A β-sheet face that mixes arginines and lysines with aromatic rings and prolines poses a double problem: a binder must cover the nonpolar surface while accommodating charges that are costly to strip of water. Here the surface belongs to a Tenascin-X-like protein from Boreoeutheria, possibly a single domain of it, and the binder is an antibody Fv. Every structure, and every gain, loss or lack of change described below, is a computational estimate rather than a measurement.

Target sequence: MTTEAPSITAPEPPTKPRLGELTVTDATPDSLHLSWTVPEGQFDHFLVQYKNGDGQPKAVRVPGYEGGVTVSGLQPDHKYKMNLYGFHGGQRVGPVSAIG

Starting Fv: VH: QVQLQQSDAELVKPGASVKISCKASGYTFTDYEMHWVKQKPEQGLEWIGYIEPKDGDTKYNEKFKGKATLTADKSSSTAYMQLNSLTSEDSAVYFCKMGLYLYWGQGTTLTVSS VL: DIVMTQSQKFMSTSLGNRVSVTCKASQNIALFLAWFQQKPGQSPKTLIYSISKRLSGVPDRFTGSGSGTDFTLTINNVQSEDLAEYFCQQAKLDPLTFGGGTKLEIK

Predicted structure:
Amino acid sequence: MTTEAPSITAPEPPTKPRLGELTVTDATPDSLHLSWTVPEGQFDHFLVQYKNGDGQPKAVRVPGYEGGVTVSGLQPDHKYKMNLYGFHGGQRVGPVSAIG
Amino acid sequence: QVQLQQSDAELVKPGASVKISCKASGYTFTDYEMHWVKQKPEQGLEWIGYIEPKDGDTKYNEKFKGKATLTADKSSSTAYMQLNSLTSEDSAVYFCKMGLYLYWGQGTTLTVSS
Amino acid sequence: DIVMTQSQKFMSTSLGNRVSVTCKASQNIALFLAWFQQKPGQSPKTLIYSISKRLSGVPDRFTGSGSGTDFTLTINNVQSEDLAEYFCQQAKLDPLTFGGGTKLEIK
Repeated sequence: MTTEAPSITAPEPPTKPRLGELTVTDATPDSLHLSWTVPEGQFDHFLVQYKNGDGQPKAVRVPGYEGGVTVSGLQPDHKYKMNLYGFHGGQRVGPVSAIG
Repeated sequence: QVQLQQSDAELVKPGASVKISCKASGYTFTDYEMHWVKQKPEQGLEWIGYIEPKDGDTKYNEKFKGKATLTADKSSSTAYMQLNSLTSEDSAVYFCKMGLYLYWGQGTTLTVSS
Repeated sequence: DIVMTQSQKFMSTSLGNRVSVTCKASQNIALFLAWFQQKPGQSPKTLIYSISKRLSGVPDRFTGSGSGTDFTLTINNVQSEDLAEYFCQQAKLDPLTFGGGTKLEIK
């Protein structure tokens, strides 16, 4: 298992960071694990948005050094559209989406 | 130096609406979410929601859906919060705030009185 | 919703002392924790974000620490201008929520 954090000593790049693909992994009856890549740059944090089974919107924030999150408390047999955003210097990048 | 300058205190009757402004300076307005917070005397702080000034996208605390409407004017670097159907429970100080945590406006006192 | 609890509503201290204001989250909030200072009659002012990072212009006698669910704002060498109420806030989950506040008095 290898996870490499971006170097904090690197100069700020002139280009905006990019979000890669969002995928759903390790689904259980009441949870989903989301994974994503950052092919260029770094983000300060991420925001995962989805709607609960009753339609209530939910939002979870994830530190910029992470590449995934487990979303729990989900309804069994309900499909969830997951939207992922990344934040760099306040600017929002995305969304990238997946269904699980 | 970041500054968030809010509009003056308001005294209004029940059932009315008000629109509170928050003019930003000292940073690129479209780079940060603008959040809004309610503070009632002796009751602490409640998050109302935010707007992304770049594209107008909004998110509201469920408690304030239908009560608050957030807008932004990029050309004037000003965010707005409209509060509708006012009752005495809406009497509070309202703050705008840059991003999740960063800088606060000076506050706008709203008094809803019959 | 995540409940943020500041168990002490009031604290009293003397100039030059060290005080700690605590904040407990009802679930893990990762690094999404901030501290604000609100002096009487004023708007809140951000002191600390991301648990331990001081906002520019905040004196280094203010430090933040903790992890997971338990967080502390420490004020070293308390000054008379530190008379204020102190609030924590989480930003892990919407809705964003605040602690109930801790009022610091200076003898």

Binder residues are marked HC (heavy chain) or LC (light chain), and unmarked residues belong to the target. Numbering is sequential along each chain. Each mutant is built on and compared with the reference, the best design so far.

## Mutant 1

HC D31E+D57G+K59R is predicted to be neutral. In CDR-H1, HC E31 rests against Q91 without the hydrogen bonds that the aspartate makes. In CDR-H2, HC G57 gives up a salt bridge to R92, while HC R59 reaches Q49 and P57. The pose shifts, and HC E52 replaces HC D55 as a partner for R92, so the exchanges may cancel. The starting design remains the reference.

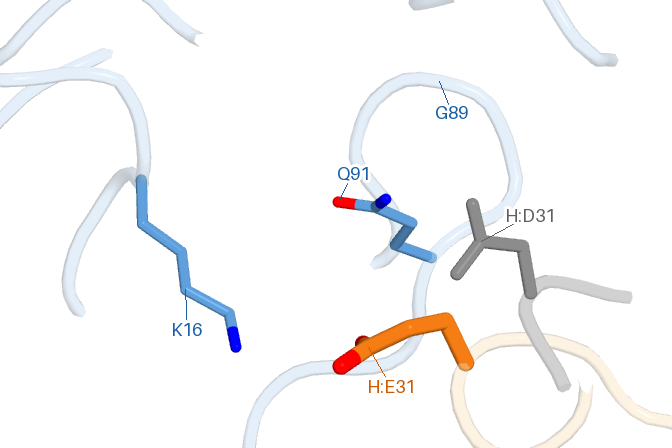
HC D31E near K16, G89 and Q91, with the old side chain gray, the new one orange and target residues blue. Here and below, any dashes link polar atoms that lie close in one sampled model; the discussion ignores those that don't recur across predictions.

## Mutant 2

HC E33V+D57P with LC F32L is predicted to diminish binding sharply, and no reliable pose emerges. In the reference, HC E33 grazes F87, HC D57 pairs with R92, and the ring of LC F32 in CDR-L1 lies against H45, R61, V62 and P63. Leucine may cover that patch poorly, and proline may distort CDR-H2, but the effects cannot be separated.

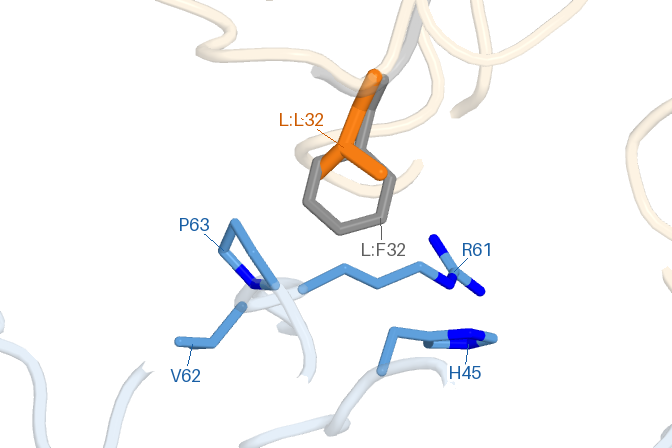
LC F32L laid onto the reference pose, beside H45, R61, V62 and P63.

## Mutant 3

With LC A30I+F32D+K92Y, the modelled interface deteriorates. The Fv docks differently, and LC I30 meets R61 where the alanine meets P63. LC Y92 in CDR-L3 trades hydrogen bonds to R61 for contacts with L47, Q49 and A59. LC D32 hydrogen-bonds to H45, probably a poor return for the ring's broad packing.

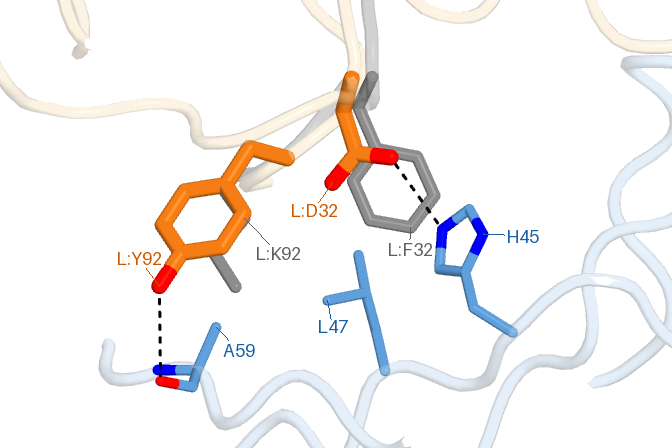
LC K92Y+F32D near H45, L47 and A59, with the old binder laid onto the new pose.

## Mutant 4

HC L100I with LC K92F+L93F leaves predicted binding essentially unchanged, although the pose differs. HC residue 100, in CDR-H3, moves from R61 to R92. LC F92 lies against L47 and A59, and LC F93 meets Q49 and P57 instead of V60. This new packing may offset the lost hydrogen bonds to R61. The reference stands.

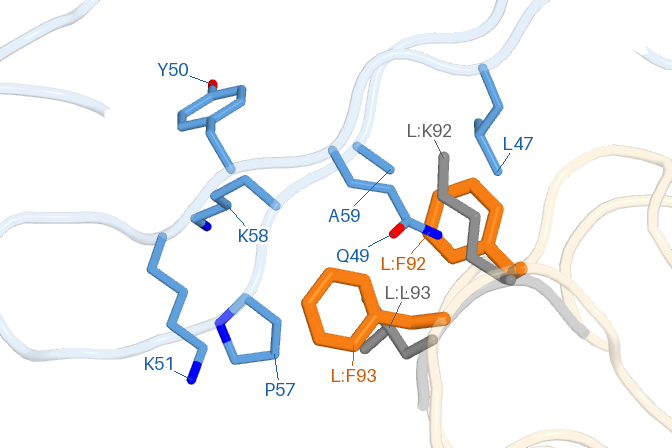
LC K92F+L93F near L47, Q49, P57 and A59, with the old binder laid onto the new pose.

## Mutant 5

HC K54V with LC L31F+A91Q is predicted to be deleterious. Valine removes a positive charge near K16, but LC F31 keeps only P63 of the leucine's partners, losing Y65. LC Q91 lacks the alanine's backbone hydrogen bond to R61. The pose shifts and HC D57 loses its salt bridge to R92. The larger LC side chains may fit less well.

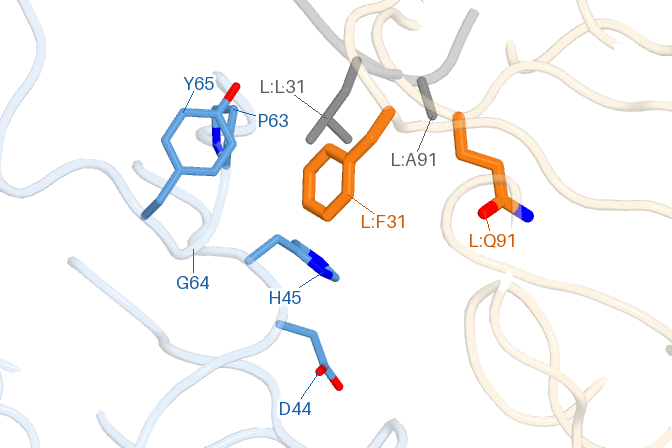
LC L31F+A91Q near D44, H45, P63, G64 and Y65.

## Mutant 6

LC F32M+D94Y is predicted to be strongly deleterious, leaving the pose uncertain. In the reference, LC D94 in CDR-L3 forms a salt bridge with R61 and a backbone hydrogen bond with A59. Tyrosine cannot supply the charge, and methionine lacks the flat face of LC F32, so R61 plausibly loses an ionic and an aromatic partner together.

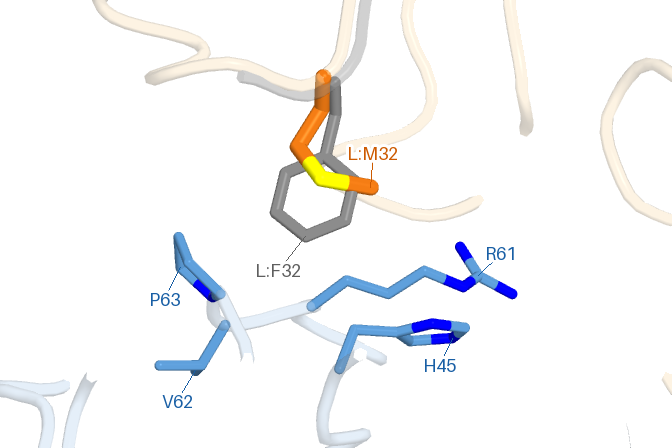
LC F32M laid onto the reference pose, beside H45, R61, V62 and P63.

## Mutant 7

HC K54L+D57K is predicted to diminish binding greatly, with no dependable pose. Leucine removes the like charge near K16, but lysine places a cation where an aspartate pairs with R92. Since mutant 1 tolerates glycine at HC position 57, repulsion is a likelier explanation than loss of the salt bridge alone.

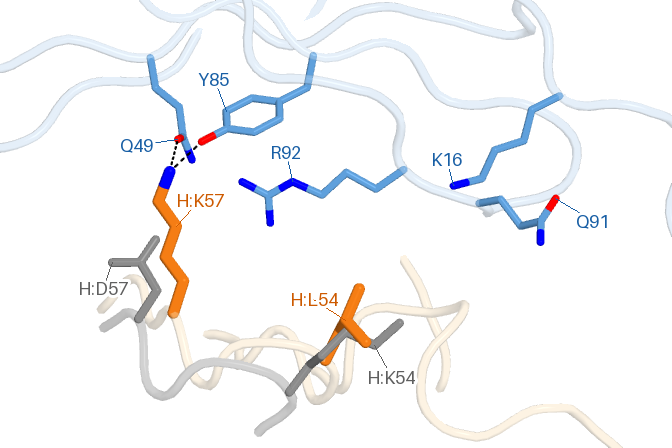
HC D57K+K54L near K16, Q49, Y85, Q91 and R92.

## Mutant 8

Under HC L100Q with LC D94W, the modelled interface deteriorates severely and no clear pose remains. Both positions face R61 in the reference, the leucine through packing and the aspartate through charge. A polar amide and a bulky neutral indole would be expected to disturb both interactions.

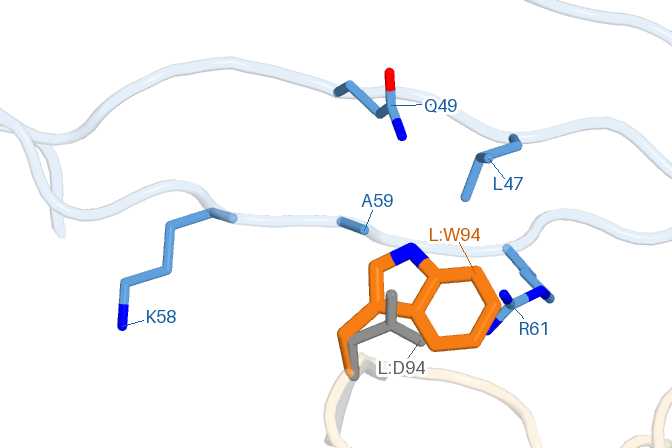
LC D94W laid onto the reference pose, near L47, Q49, K58, A59 and R61.

## Mutant 9

HC D31Q with LC A91W+D94W is predicted to be highly deleterious, and the pose cannot be established. The original residues hydrogen-bond to Q91, hydrogen-bond to R61 and form a salt bridge with R61, respectively. The tryptophans may crowd CDR-L3, and the recurring loss of LC D94 suggests that its carboxylate matters.

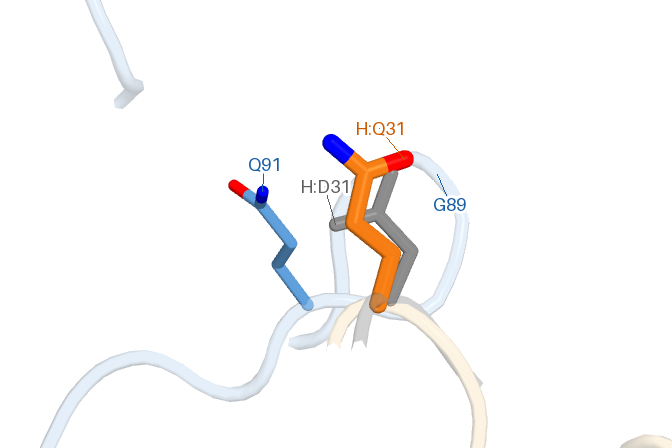
HC D31Q laid onto the reference pose, near G89 and Q91.

## Mutant 10

HC E33D+E52Q is predicted to boost binding. Both glutamates barely reach the target, whereas HC D33 forms a salt bridge with R92 and HC Q52 hydrogen-bonds to it and lies against it. As the pose shifts, HC D55 and HC D57 release R92, while HC D31 gains a backbone hydrogen bond to it. Placement of charge appears to matter more than quantity. This mutant becomes the reference.

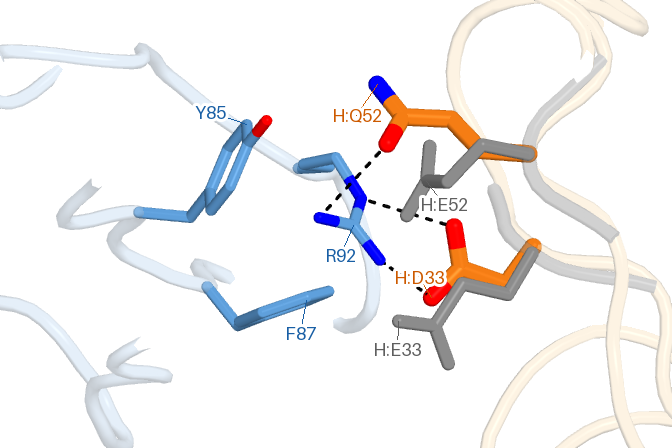
HC E52Q+E33D near Y85, F87 and R92, with the old binder laid onto the new pose.

## Mutant 11

LC L31E+F32D is predicted to diminish binding drastically. In a different pose, LC E31 forms a salt bridge with R61 and LC D32 hydrogen-bonds to H45, but their packing against V62, P63 and Y65 disappears. Charge pairing seems unable to replace nonpolar coverage here.

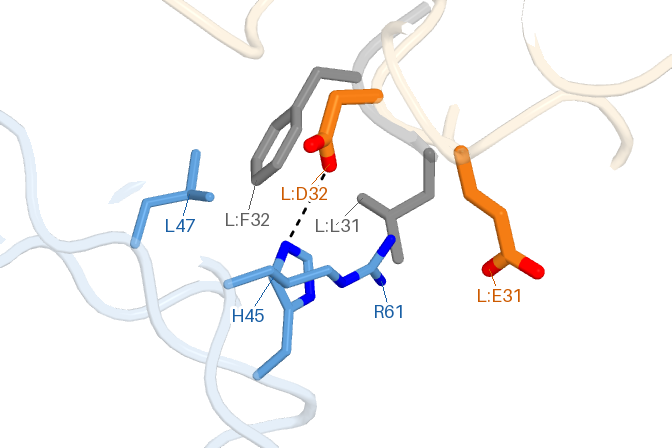
LC F32D+L31E near H45, L47 and R61, with the old binder laid onto the new pose.

## Mutant 12

With LC L31I+A91G+L93T, the modelled interface improves. LC I31 preserves the contacts with P63 and Y65. LC G91 makes a backbone hydrogen bond to R61, which the alanine only brushes in the reference, and LC T93 lightly touches R61 where the leucine has no steady partner. HC K59 also gains contact with K58. Smaller side chains may let CDR-L3 settle closer. All three substitutions carry forward.

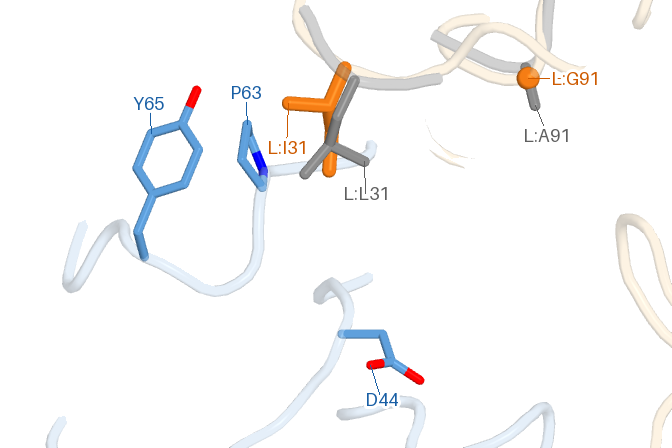
LC L31I+A91G near D44, P63 and Y65.

## Mutant 13

HC K54E+D57F with LC S52T is predicted to be beneficial. None of the replaced residues holds a steady contact in the reference. HC F57 now lies against Q49, K51 and P57, while HC E54 only grazes R92 and LC T52 makes no lasting contact. HC Q52 switches its hydrogen bond from R92 to Q49, and HC T30 gains one to R92. The LC G91 hydrogen bond and the contact of LC I31 with Y65 are lost. The new ring is the most plausible contributor, though it is not tested alone. This mutant is the new reference.

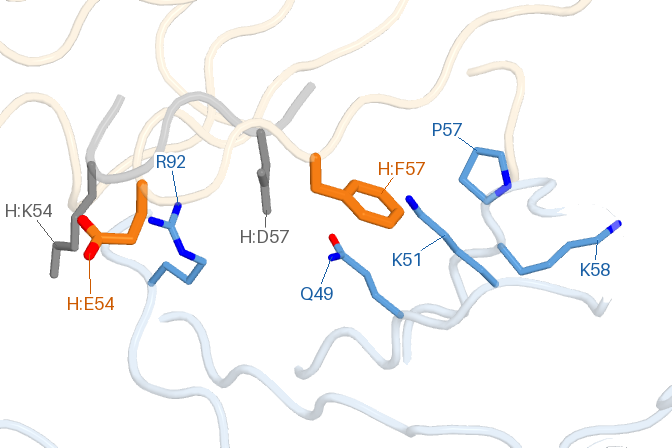
HC D57F+K54E near Q49, K51, P57, K58 and R92.

## Mutant 14

HC K59N with LC F32H is predicted to be severely deleterious. The shorter asparagine keeps P57 but loses K58 and A59. Histidine retains R61, V62 and P63 and adds a hydrogen bond to the R61 backbone, but loses H45. HC T30 also releases R92. With other contacts gained, these changes do not fully explain so large a decline.

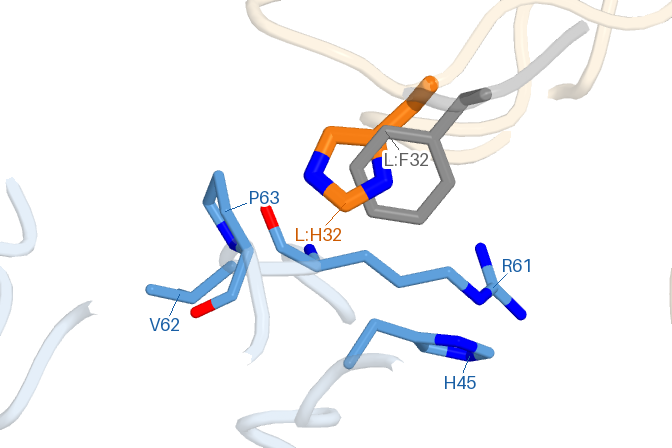
LC F32H beside H45, R61, V62 and P63.

## Mutant 15

HC D31E+E54W with LC F32V is predicted to diminish binding. HC W54 gains contacts with Y85 and R92, but HC E31 loses a hydrogen bond to Q91 and LC V32 makes no steady contact. The salt bridge from HC D33 to R92 also goes. These losses probably outweigh the tryptophan's packing.

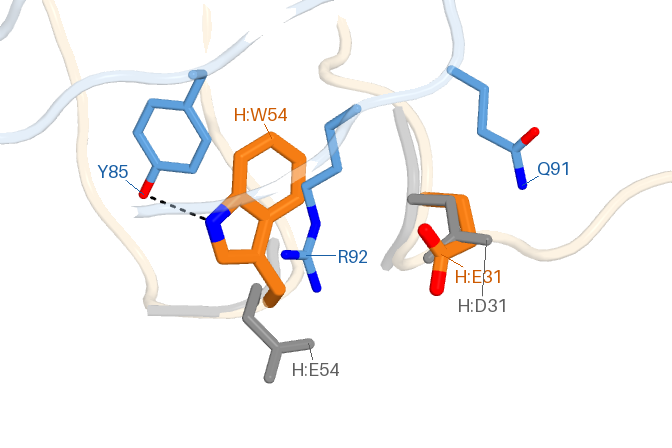
HC D31E+E54W near Y85, Q91 and R92.

## Mutant 16

The modelled interface deteriorates with HC L100F+L102Q and LC Y49F. HC F100 adds H45 to its contact with R61, HC Q102 skims G89 and G90 as the leucine does, and the framework residue LC F49 settles closer against D44. HC T30 loses its hydrogen bond to R92, but otherwise the contacts offer little explanation.

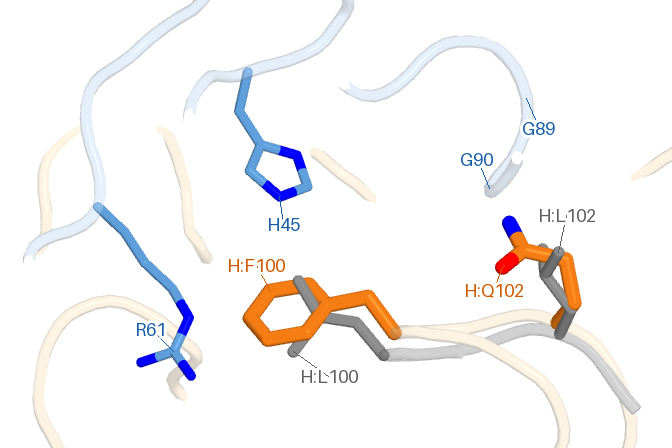
HC L100F+L102Q near H45, R61, G89 and G90.

## What the predictions favor

The best design is mutant 13, which accumulates HC E33D+E52Q+K54E+D57F and LC L31I+S52T+A91G+L93T. Its interface is modelled with confidence, and it is predicted to bind far better than the starting Fv.

Final Fv: VH: QVQLQQSDAELVKPGASVKISCKASGYTFTDYDMHWVKQKPEQGLEWIGYIQPEDGFTKYNEKFKGKATLTADKSSSTAYMQLNSLTSEDSAVYFCKMGLYLYWGQGTTLTVSS VL: DIVMTQSQKFMSTSLGNRVSVTCKASQNIAIFLAWFQQKPGQSPKTLIYSITKRLSGVPDRFTGSGSGTDFTLTINNVQSEDLAEYFCQQGKTDPLTFGGGTKLEIK

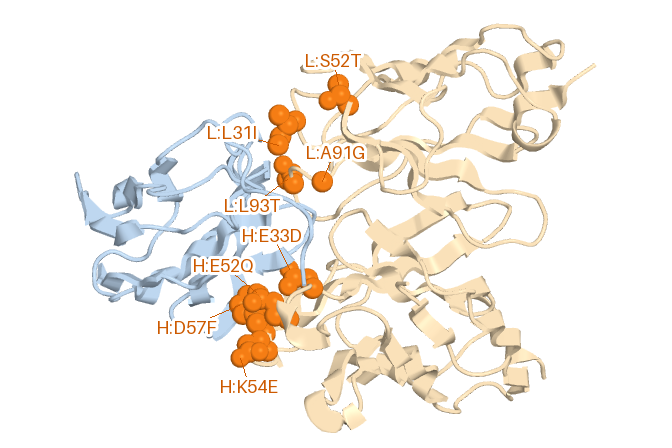
The final complex, with the target pale blue, the binder pale orange and the side chains that differ from the start as orange spheres.

The predictions favor a carboxylate for each of the site's main arginines: LC D94 for R61 and HC D33 for R92. Around R61 they favor nonpolar cover, with LC F32 spanning H45, R61, V62 and P63, HC L100 against R61, and an aliphatic LC residue 31 on P63. A small residue appears to suit LC position 91.

On the HC side, they favor an aromatic ring at position 57 over Q49, K51 and P57, and a long side chain at position 59 along P57, K58 and A59. A neutral amide at position 52 hydrogen-bonds to Q49 and Y85, while the backbone of HC T30 and HC D31 holds R92.

The changes to avoid are replacing LC F32 or LC D94, enlarging LC residue 91, and placing a cation at HC position 57. Every mutant carrying one of these is predicted to bind less well, although each also carries other substitutions, so no single residue's role is proven.